Substitutions in a nanobody against a carboxypeptidase regulatory-like domain

The target is a carboxypeptidase regulatory-like domain-containing protein from Gammaproteobacteria, and the sequence used here may be just one domain of it.

Target sequence: MNFPVKATFAAATLMLLAGCSGVEIKGVVRDKPTGNPISSATVSVGKESTATDAMGSYTLEVSDTDQAMIVNAPGYFLYTKTIGKDTINDIDLMPRE

Starting nanobody (VHH, 123 residues): QVQLQESGGGLVQAGGSLRLSCTTSGRISSKAQLSWFRQAPGEEREFVGAIRVSDGSTYYADSVKGRFTISRDNAKNTFYLQMNSLKTEDTAVYYCAALNPDPARPGGYLVYWGQGTQVTVSS

Predicted starting complex, target first:
């Protein structure tokens, strides 16, 4: 009985997909009234997304700059902008009252 | 798929008023946000204001707060931008937009734009 378990995982071709075609964007997401960082925010461009860390910081590699940036956090209005030439995009979210 | 169409743009004197309409087709989620933007020649598209579908809450850019009001008529699938006390610097192409949840990506959104309507404020 053959067990072809040994070396059949050689198809690790994902290494060639290093995202050299993308533009890296980064910044900080803050509560507009207080300036405090928001650690619960999702930053999306098209199909790519990330979440802010404890300091409100994000980094996202973007391959489709025709898509708008959308920032979402619970309790806040959605934020959107077109992606400009700047790689640093700091975002101020307005809470819903 | 959502489609949006603006109407109501035109020429108006400074100090005057104008009401823009945005008619939507397709499904608008209860979690969606409906928004107005504007773009003057040579400028980037600028946020004007938004209304949240779920609760009708509104938010405006500082440059228009107190002069512009967003409202919605669910029965007509239409939301509005009432612009009062217009200034020449309000001259722009105005776009409506819908930010609708993307069912394929939890927490993700898709943005849909209208074609734009010209507003010209003359002195």
């Amino acid at each position: 009985m053959n067990f072809p378990v040994k070396a059949t995982f050689a198809a690790a071709t994902l290494m060639l997909l290093a995202g050299c075609s993308g533009v890296e964007i980064k910044g900080v997401v803050r509560d507009k009234p207080t300036g405090n960082p928001i650690s619960s925010a999702t930053v999306s461009v098209g199909k790519e997304s990330t979440a802010t860390d404890a300091m409100g910081s994000y980094t996202l590699e973007v391959s489709d700059t025709d898509q708008a940036m959308i920032v979402n956090a619970p309790g806040y209005f959605l934020y959107t902008k077109t992606i400009g030439k700047d790689t640093i995009n700091d975002i101020d979210l307005m809470p819903r009252e | 798929q959502v489609q949006l169409q603006e109407s109501g743009g035109g020429l108006v004197q400074a100090g005057g008023s104008l009401r823009l309409s945005c008619t939507t087709s397709g499904r608008i989620s209860s979690k969606a946000q409906l928004s107005w933007f504007r773009q003057a020649p040579g400028e980037e598209r600028e946020f004007v204001g938004a209304i949240r579908v779920s609760d009708g809450s509104t938010y405006y850019a500082d440059s228009v707060k107190g002069r512009f009001t967003i409202s919605r008529d669910n029965a007509k699938n239409t939301f509005y931008l009432q612009m009062n006390s217009l200034k020449t610097e309000d001259t722009a192409v105005y776009y409506c937009a819908a930010l609708n949840p993307d069912p394929a990506r939890p927490g993700g959104y898709l943005v849909y734009w209208g074609q734009g309507t010209q507003v010209t404020v003359s002195s």

The site spans strands and loops, with a largely hydrophobic patch formed by target I70, F77, L78, T80 and M94, and the positively charged R96 nearby. The nanobody meets it with all three complementarity-determining loops (CDRs) and some framework. Numbering is sequential along each chain and follows no antibody scheme.

All structures here come from a model, and the effects on binding are predicted from those structures, not measured. Each step makes substitutions in the baseline, the best binder design so far.

Problem 1. In CDR2, Y59 rests against target F77 and M94. In CDR3, L99 contacts target L78 and T80, and G107 grazes target N72. How does Y59→K + L99→I + G107→F fare?

Solution. It scores far below the baseline. The model cannot place the variant reliably, so its contacts are unknown. A charge beside hydrophobic residues, or a ring in place of glycine, could be responsible.

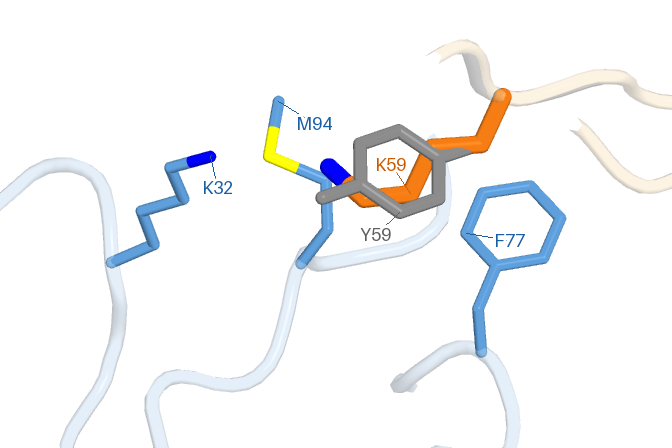
Y59→K is overlaid on the earlier pose near target K32, F77 and M94, with the old side chain gray, the new one orange and target residues blue. Only one of the repeated predictions is pictured each time, with dashes for its possible hydrogen bonds; the discussion ignores those that don't recur across predictions.

Problem 2. Y59→W + L99→F enlarges the side chain facing target F77 and M94 and the one facing target L78 and T80. What follows?

Solution. Predicted affinity is much lower, and no dependable binding geometry emerges. One or both pockets may lack room for the added bulk.

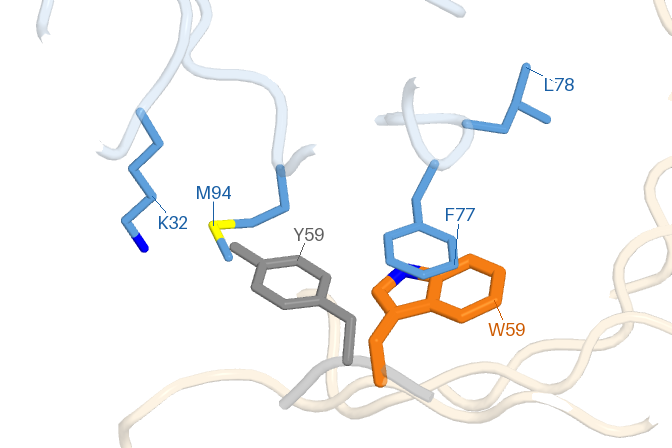
Y59→W is shown with target K32, F77, L78 and M94.

Problem 3. In CDR3, R105 hydrogen-bonds to the backbone of target G46, while Y109 lies against target I70 and L78. What does R105→N + Y109→T do?

Solution. This is a far poorer predicted binder, with an uncertain placement. Both replacements are shorter and may fail to reach the old partners.

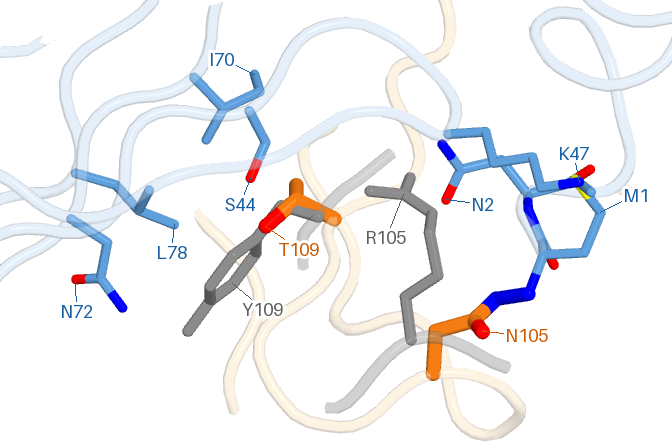
Y109→T + R105→N is shown with target residues including K47, I70, N72 and L78.

Problem 4. Binder S57 and Y59 both touch target F77. S57→T + Y59→F adds a methyl group to one and takes the hydroxyl from the other. How does it compare?

Solution. The pair is computed to be unfavorable. With no trustworthy complex to inspect, crowding by threonine and loss of the tyrosine hydroxyl both remain possible causes.

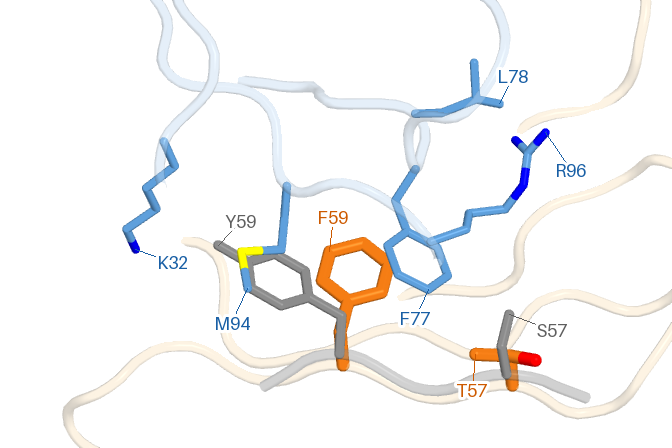
Y59→F + S57→T appears beside target K32, F77, M94 and R96.

Problem 5. Q33 in CDR1 touches target F77 and L78 and hydrogen-bonds to the L78 backbone. Binder Y109 covers target I70 and L78. What comes of Q33→M + Y109→A?

Solution. It is expected to reduce affinity greatly. The new contacts are unresolved, but methionine cannot reproduce an amide's hydrogen bonding and alanine covers little surface, so either could contribute.

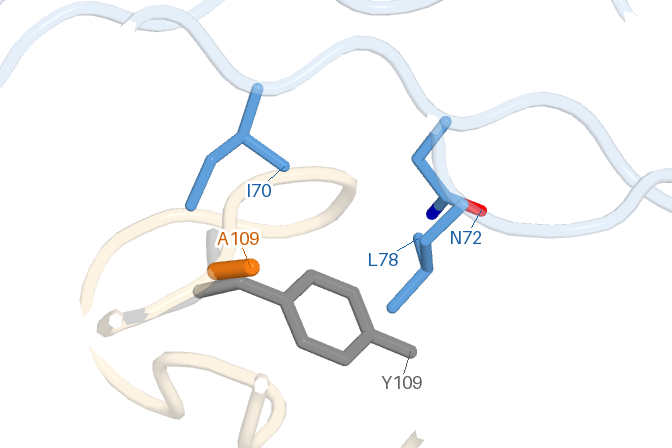
Y109→A is overlaid on the earlier pose beside target I70, N72 and L78.

Problem 6. Q33→W + R105→E replaces the residues that hydrogen-bond to the target backbone at L78 and G46. What is the effect?

Solution. The variant scores far below the baseline and has no well-defined pose. Backbone hydrogen bonds need precise geometry, which a bulky indole and a shorter, acidic side chain probably cannot preserve.

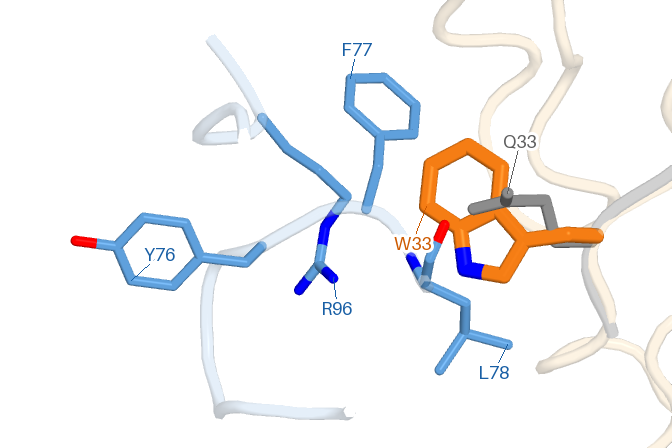
Q33→W is overlaid on the earlier pose near target Y76, F77, L78 and R96.

Problem 7. Binder L99 sits against target L78 and T80, and binder R105 reaches target G46. How does L99→D + R105→G fare?

Solution. Predicted affinity is much lower. The model offers no reliable arrangement, though burying a carboxylate against leucine is generally costly, and glycine has no side chain to bond with.

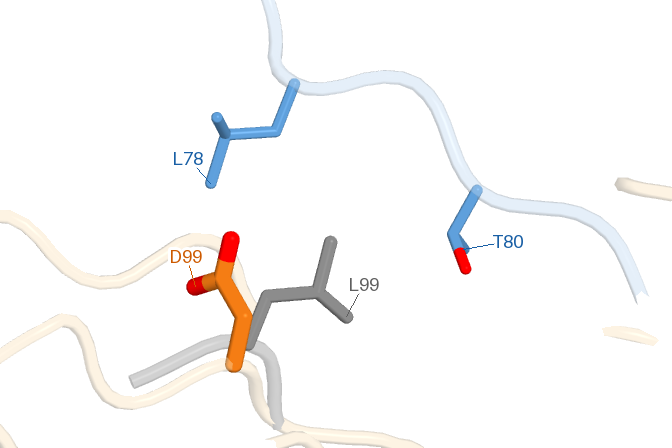
L99→D is overlaid on the earlier pose beside target L78 and T80.

Problem 8. R52 in CDR2 touches target R96, bringing positive charges together, while L110 in CDR3 brushes target I70. What does R52→Q + L110→V do?

Solution. It scores about level with the baseline and is not kept. Q52 contacts target F77 and R96 without the like charge, and V110 remains marginal. Removing that apparent repulsion is not enough in this pairing.

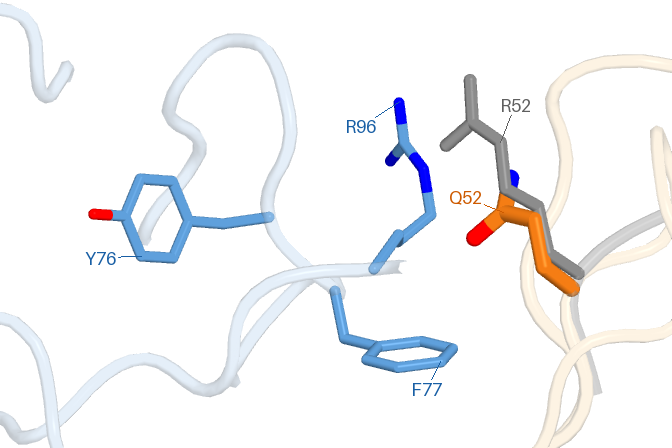
R52→Q is shown with target Y76, F77 and R96.

Problem 9. Binder S57 and Y59 share target F77, and binder R105 bonds to target G46. What results from S57→D + Y59→N + R105→Q?

Solution. It is a poorer predicted binder whose position is unsettled. Small polar groups may suit target F77 and M94 badly, and glutamine may fall short of the backbone.

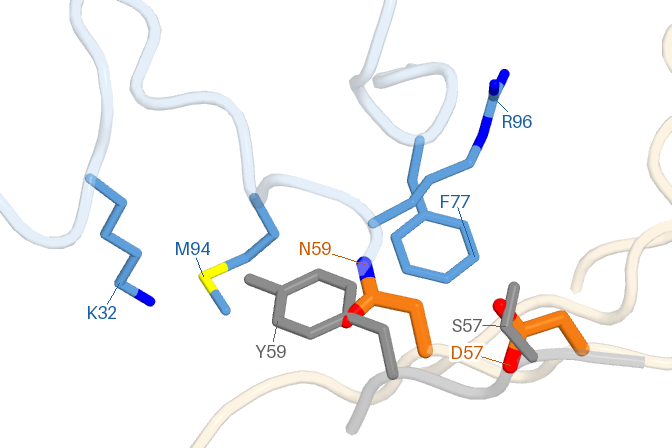
Y59→N + S57→D appears with target K32, F77, M94 and R96.

Problem 10. R52→E + Y59→V reverses the charge next to target R96 and shrinks the side chain on target F77 and M94. How does it score?

Solution. It scores below the baseline. No salt bridge can be confirmed because the pose is uncertain, and valine's short reach may outweigh any attraction gained.

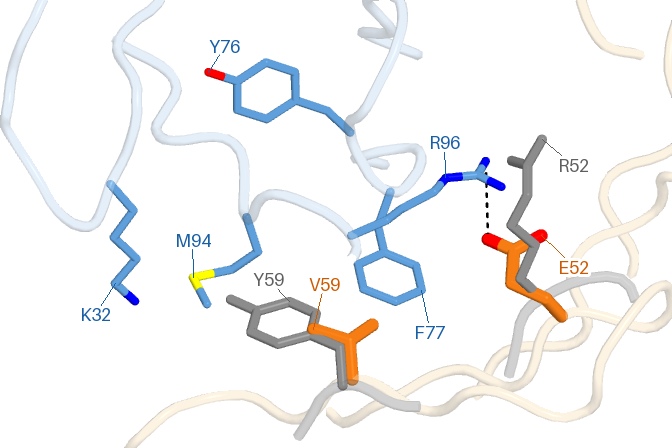
R52→E + Y59→V is shown near target K32, F77, M94 and R96.

Problem 11. Binder Q33 bonds to target L78, G107 skims target N72, and Y109 meets target I70 and L78. What about Q33→I + G107→R + Y109→F?

Solution. The combination is computed to be strongly unfavorable, leaving no credible pose. Phenylalanine keeps the ring, so the lost amide or the bulk at 107 seems a likelier cause, though neither is isolated.

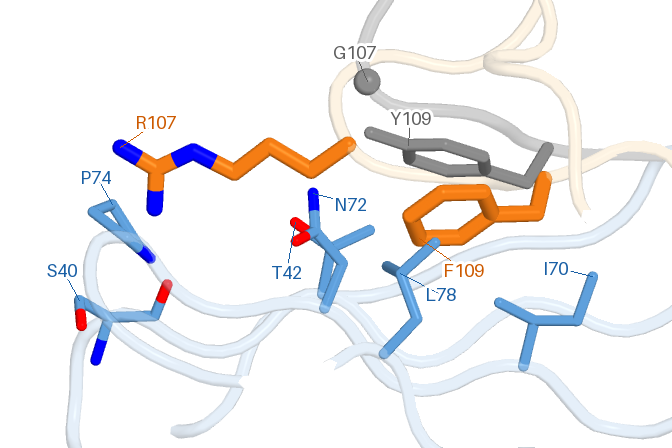
Y109→F + G107→R is overlaid on the earlier pose near target T42, I70, N72 and L78.

Problem 12. Y59→L + Y109→I puts aliphatic side chains where one tyrosine meets target F77 and M94 and another meets target I70 and L78. What happens?

Solution. Predicted affinity is essentially unchanged, and the starting design remains the baseline. Both replacements keep those partners, although binder L99 loses target T80. Hydrophobic groups of suitable size can apparently stand in for these rings.

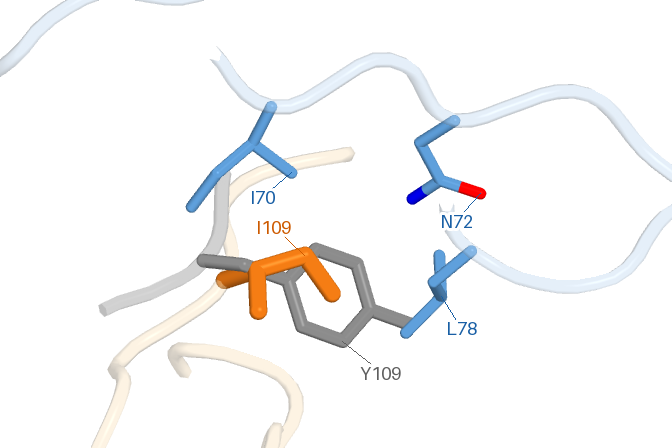
Y109→I is shown with target I70, N72 and L78.

Problem 13. In CDR3, L99 contacts target L78 and T80, while G108 has no stable partner. How does L99→I + G108→L compare?

Solution. It is a better predicted binder and becomes the baseline. I99 now meets target I70 and L78, and L108 reaches target S49. The wider footprint may explain the gain, but the two contributions cannot be separated.

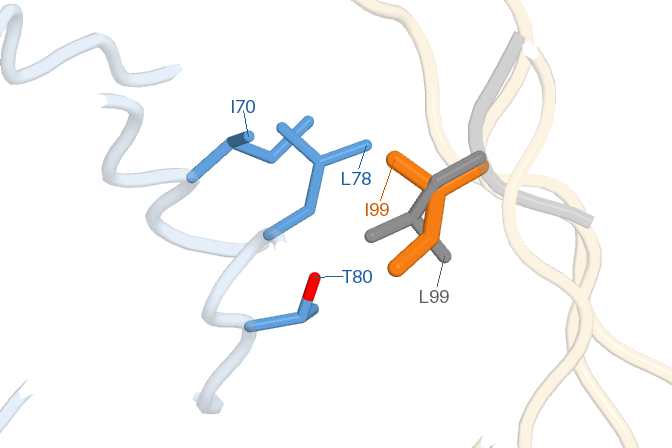
L99→I is shown with target I70, L78 and T80.

Problem 14. K31 in CDR1 makes no lasting contact, and binder R52 now lies against target F77 as well as the like-charged R96. What does K31→Q + R52→S do?

Solution. The pair is expected to enhance affinity and is carried forward. S52 only grazes its neighbors, and Q31 stays free. The backbone of binder G107 gains a hydrogen bond to target N72, and binder E44 is no longer close to the like-charged target D86. Less repulsion may help, but step 8 suggests that serine's small size or the substitution at 31 also matters.

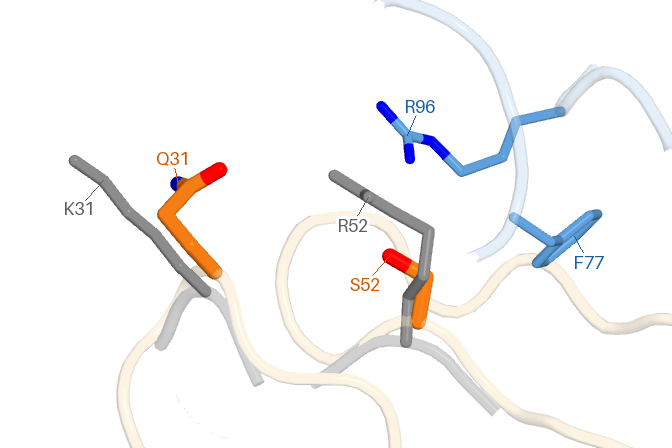
R52→S + K31→Q appears with target F77 and R96.

Problem 15. Binder Y59 now hydrogen-bonds to target K32 besides touching F77 and M94. Binder D55 and L110 lightly contact target R96 and I70, respectively. How does D55→S + Y59→F + L110→V fare?

Solution. Predicted affinity is lower. F59 keeps the hydrophobic contacts but loses the hydrogen bond, and S55 has no steady partner. V110 stays marginal, while binder V111 gains target A68. Losing the hydroxyl, or the negative charge near target R96, plausibly accounts for the drop.

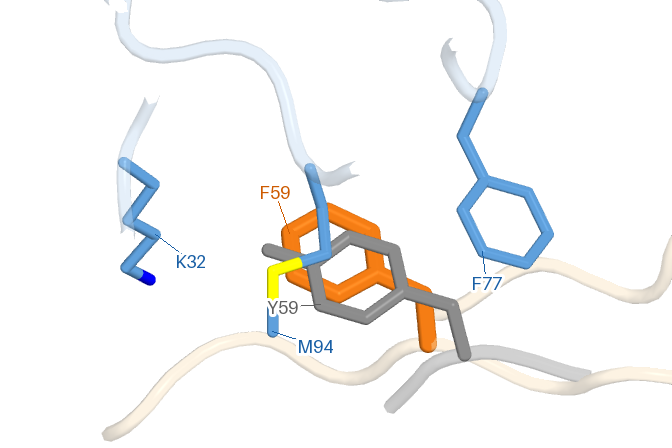
Y59→F is shown with target K32, F77 and M94.

Problem 16. I28 and S30 in CDR1 and P101 in CDR3 make no consistent contact with the target. What comes of I28→T + S30→G + P101→K?

Solution. The variant scores above the baseline and replaces it. None of the new residues engages the target steadily, binder I99 loses target I70, and binder G107 loses its bond to target N72. The contacts do not explain this gain; altered loop flexibility is one possibility.

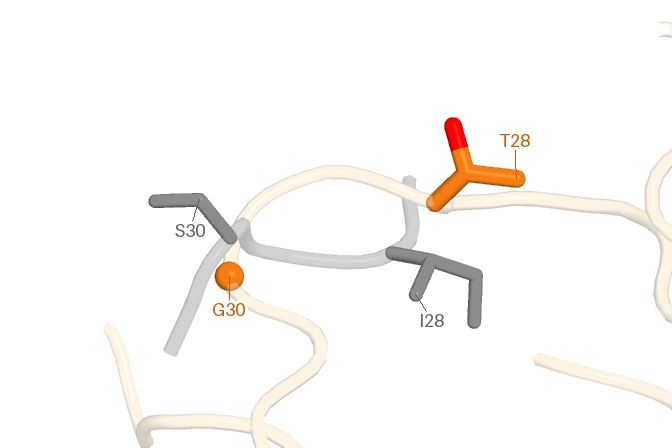
I28→T + S30→G is shown with no target residue near enough to draw.

Problem 17. Binder Q33 and Y59 both touch target F77, and they hydrogen-bond to target L78 and K32, respectively. What does Q33→L + Y59→S do?

Solution. This is a much poorer predicted binder. L33 touches target L78 and T80 without the hydrogen bond, S59 disengages, and the nanobody shifts. Binder F37, I99 and R105 lose their contacts with target T80, L78 and G46, respectively, while framework E44 picks up target G84 and K85. The original pair probably helps hold the whole binder in position.

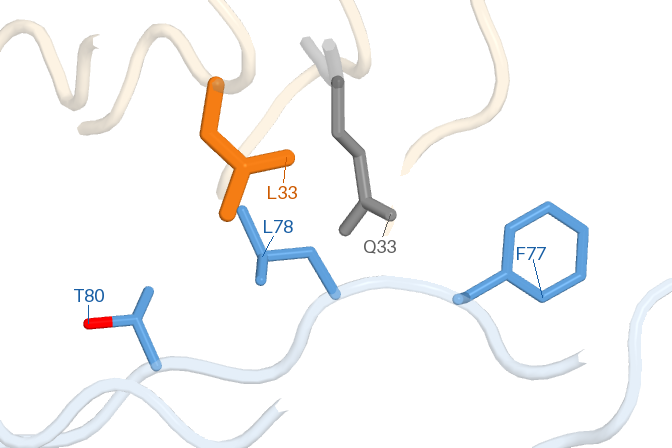
Q33→L is shown with target F77, L78 and T80.

Problem 18. Binder I99 now rests on target L78 and T80, and G107 just reaches target N72. How does I99→V + G107→P compare?

Solution. It is computed to be unfavorable. V99 keeps only target L78 and P107 makes no steady contact, although binder R105 gains a hydrogen bond to the backbone of target K47 and binder V111 gains target T80. Valine may underfill the space, or proline may constrain the loop.

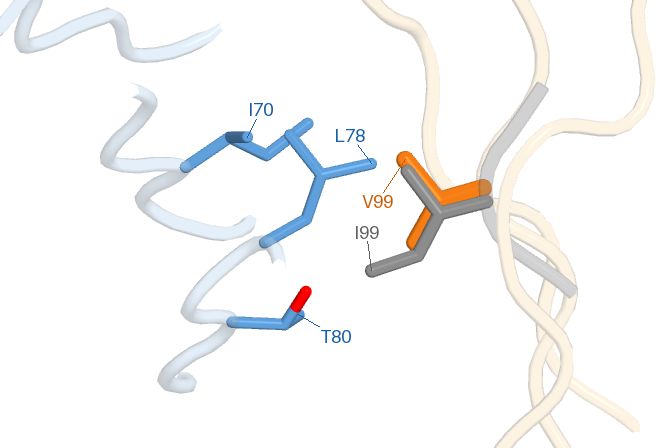
I99→V is shown with target I70, L78 and T80.

The best design comes from step 16 and scores far above the start, with a confidently modelled interface. It carries I28→T + S30→G + K31→Q + R52→S + L99→I + P101→K + G108→L.

Final sequence: QVQLQESGGGLVQAGGSLRLSCTTSGRTSGQAQLSWFRQAPGEEREFVGAISVSDGSTYYADSVKGRFTISRDNAKNTFYLQMNSLKTEDTAVYYCAAINKDPARPGLYLVYWGQGTQVTVSS

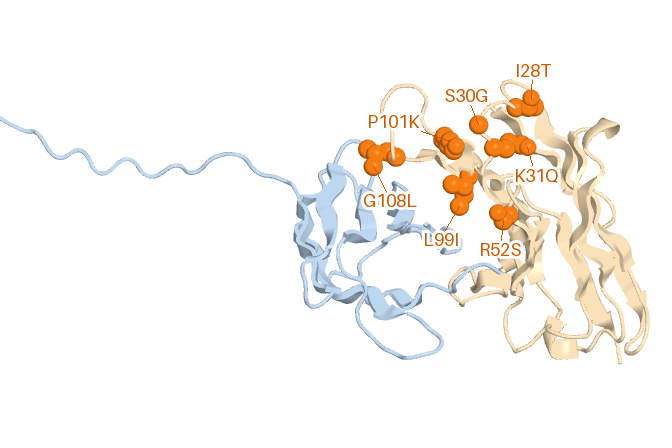
The final complex shows the target in pale blue and the binder in pale orange, with side chains that differ from the start as orange spheres.

The predictions favor fitted hydrophobic cover over the target's central patch. Binder I99 meets target L78 and T80, Y109 and V111 meet target I70, framework F37 and W113 meet target T80, and L108 extends to target S49. Positions 59 and 109 suit substantial hydrophobic side chains: leucine and isoleucine are tolerated together in the starting design, but Y59 also bonds to target K32 in later ones.

Around that patch, the predictions favor keeping binder Q33 and R105 for hydrogen bonds to the target backbone. Near target R96, they favor a small, neutral residue at binder position 52 alongside D55, which forms a salt bridge with that arginine in the final model.

Combinations that replace Q33 or R105, put small or charged residues at 59 or 99, enlarge both of those positions, sharply shrink 109 or replace G107 all score lower. Because every step combines substitutions, these preferences for individual binder positions remain inferences.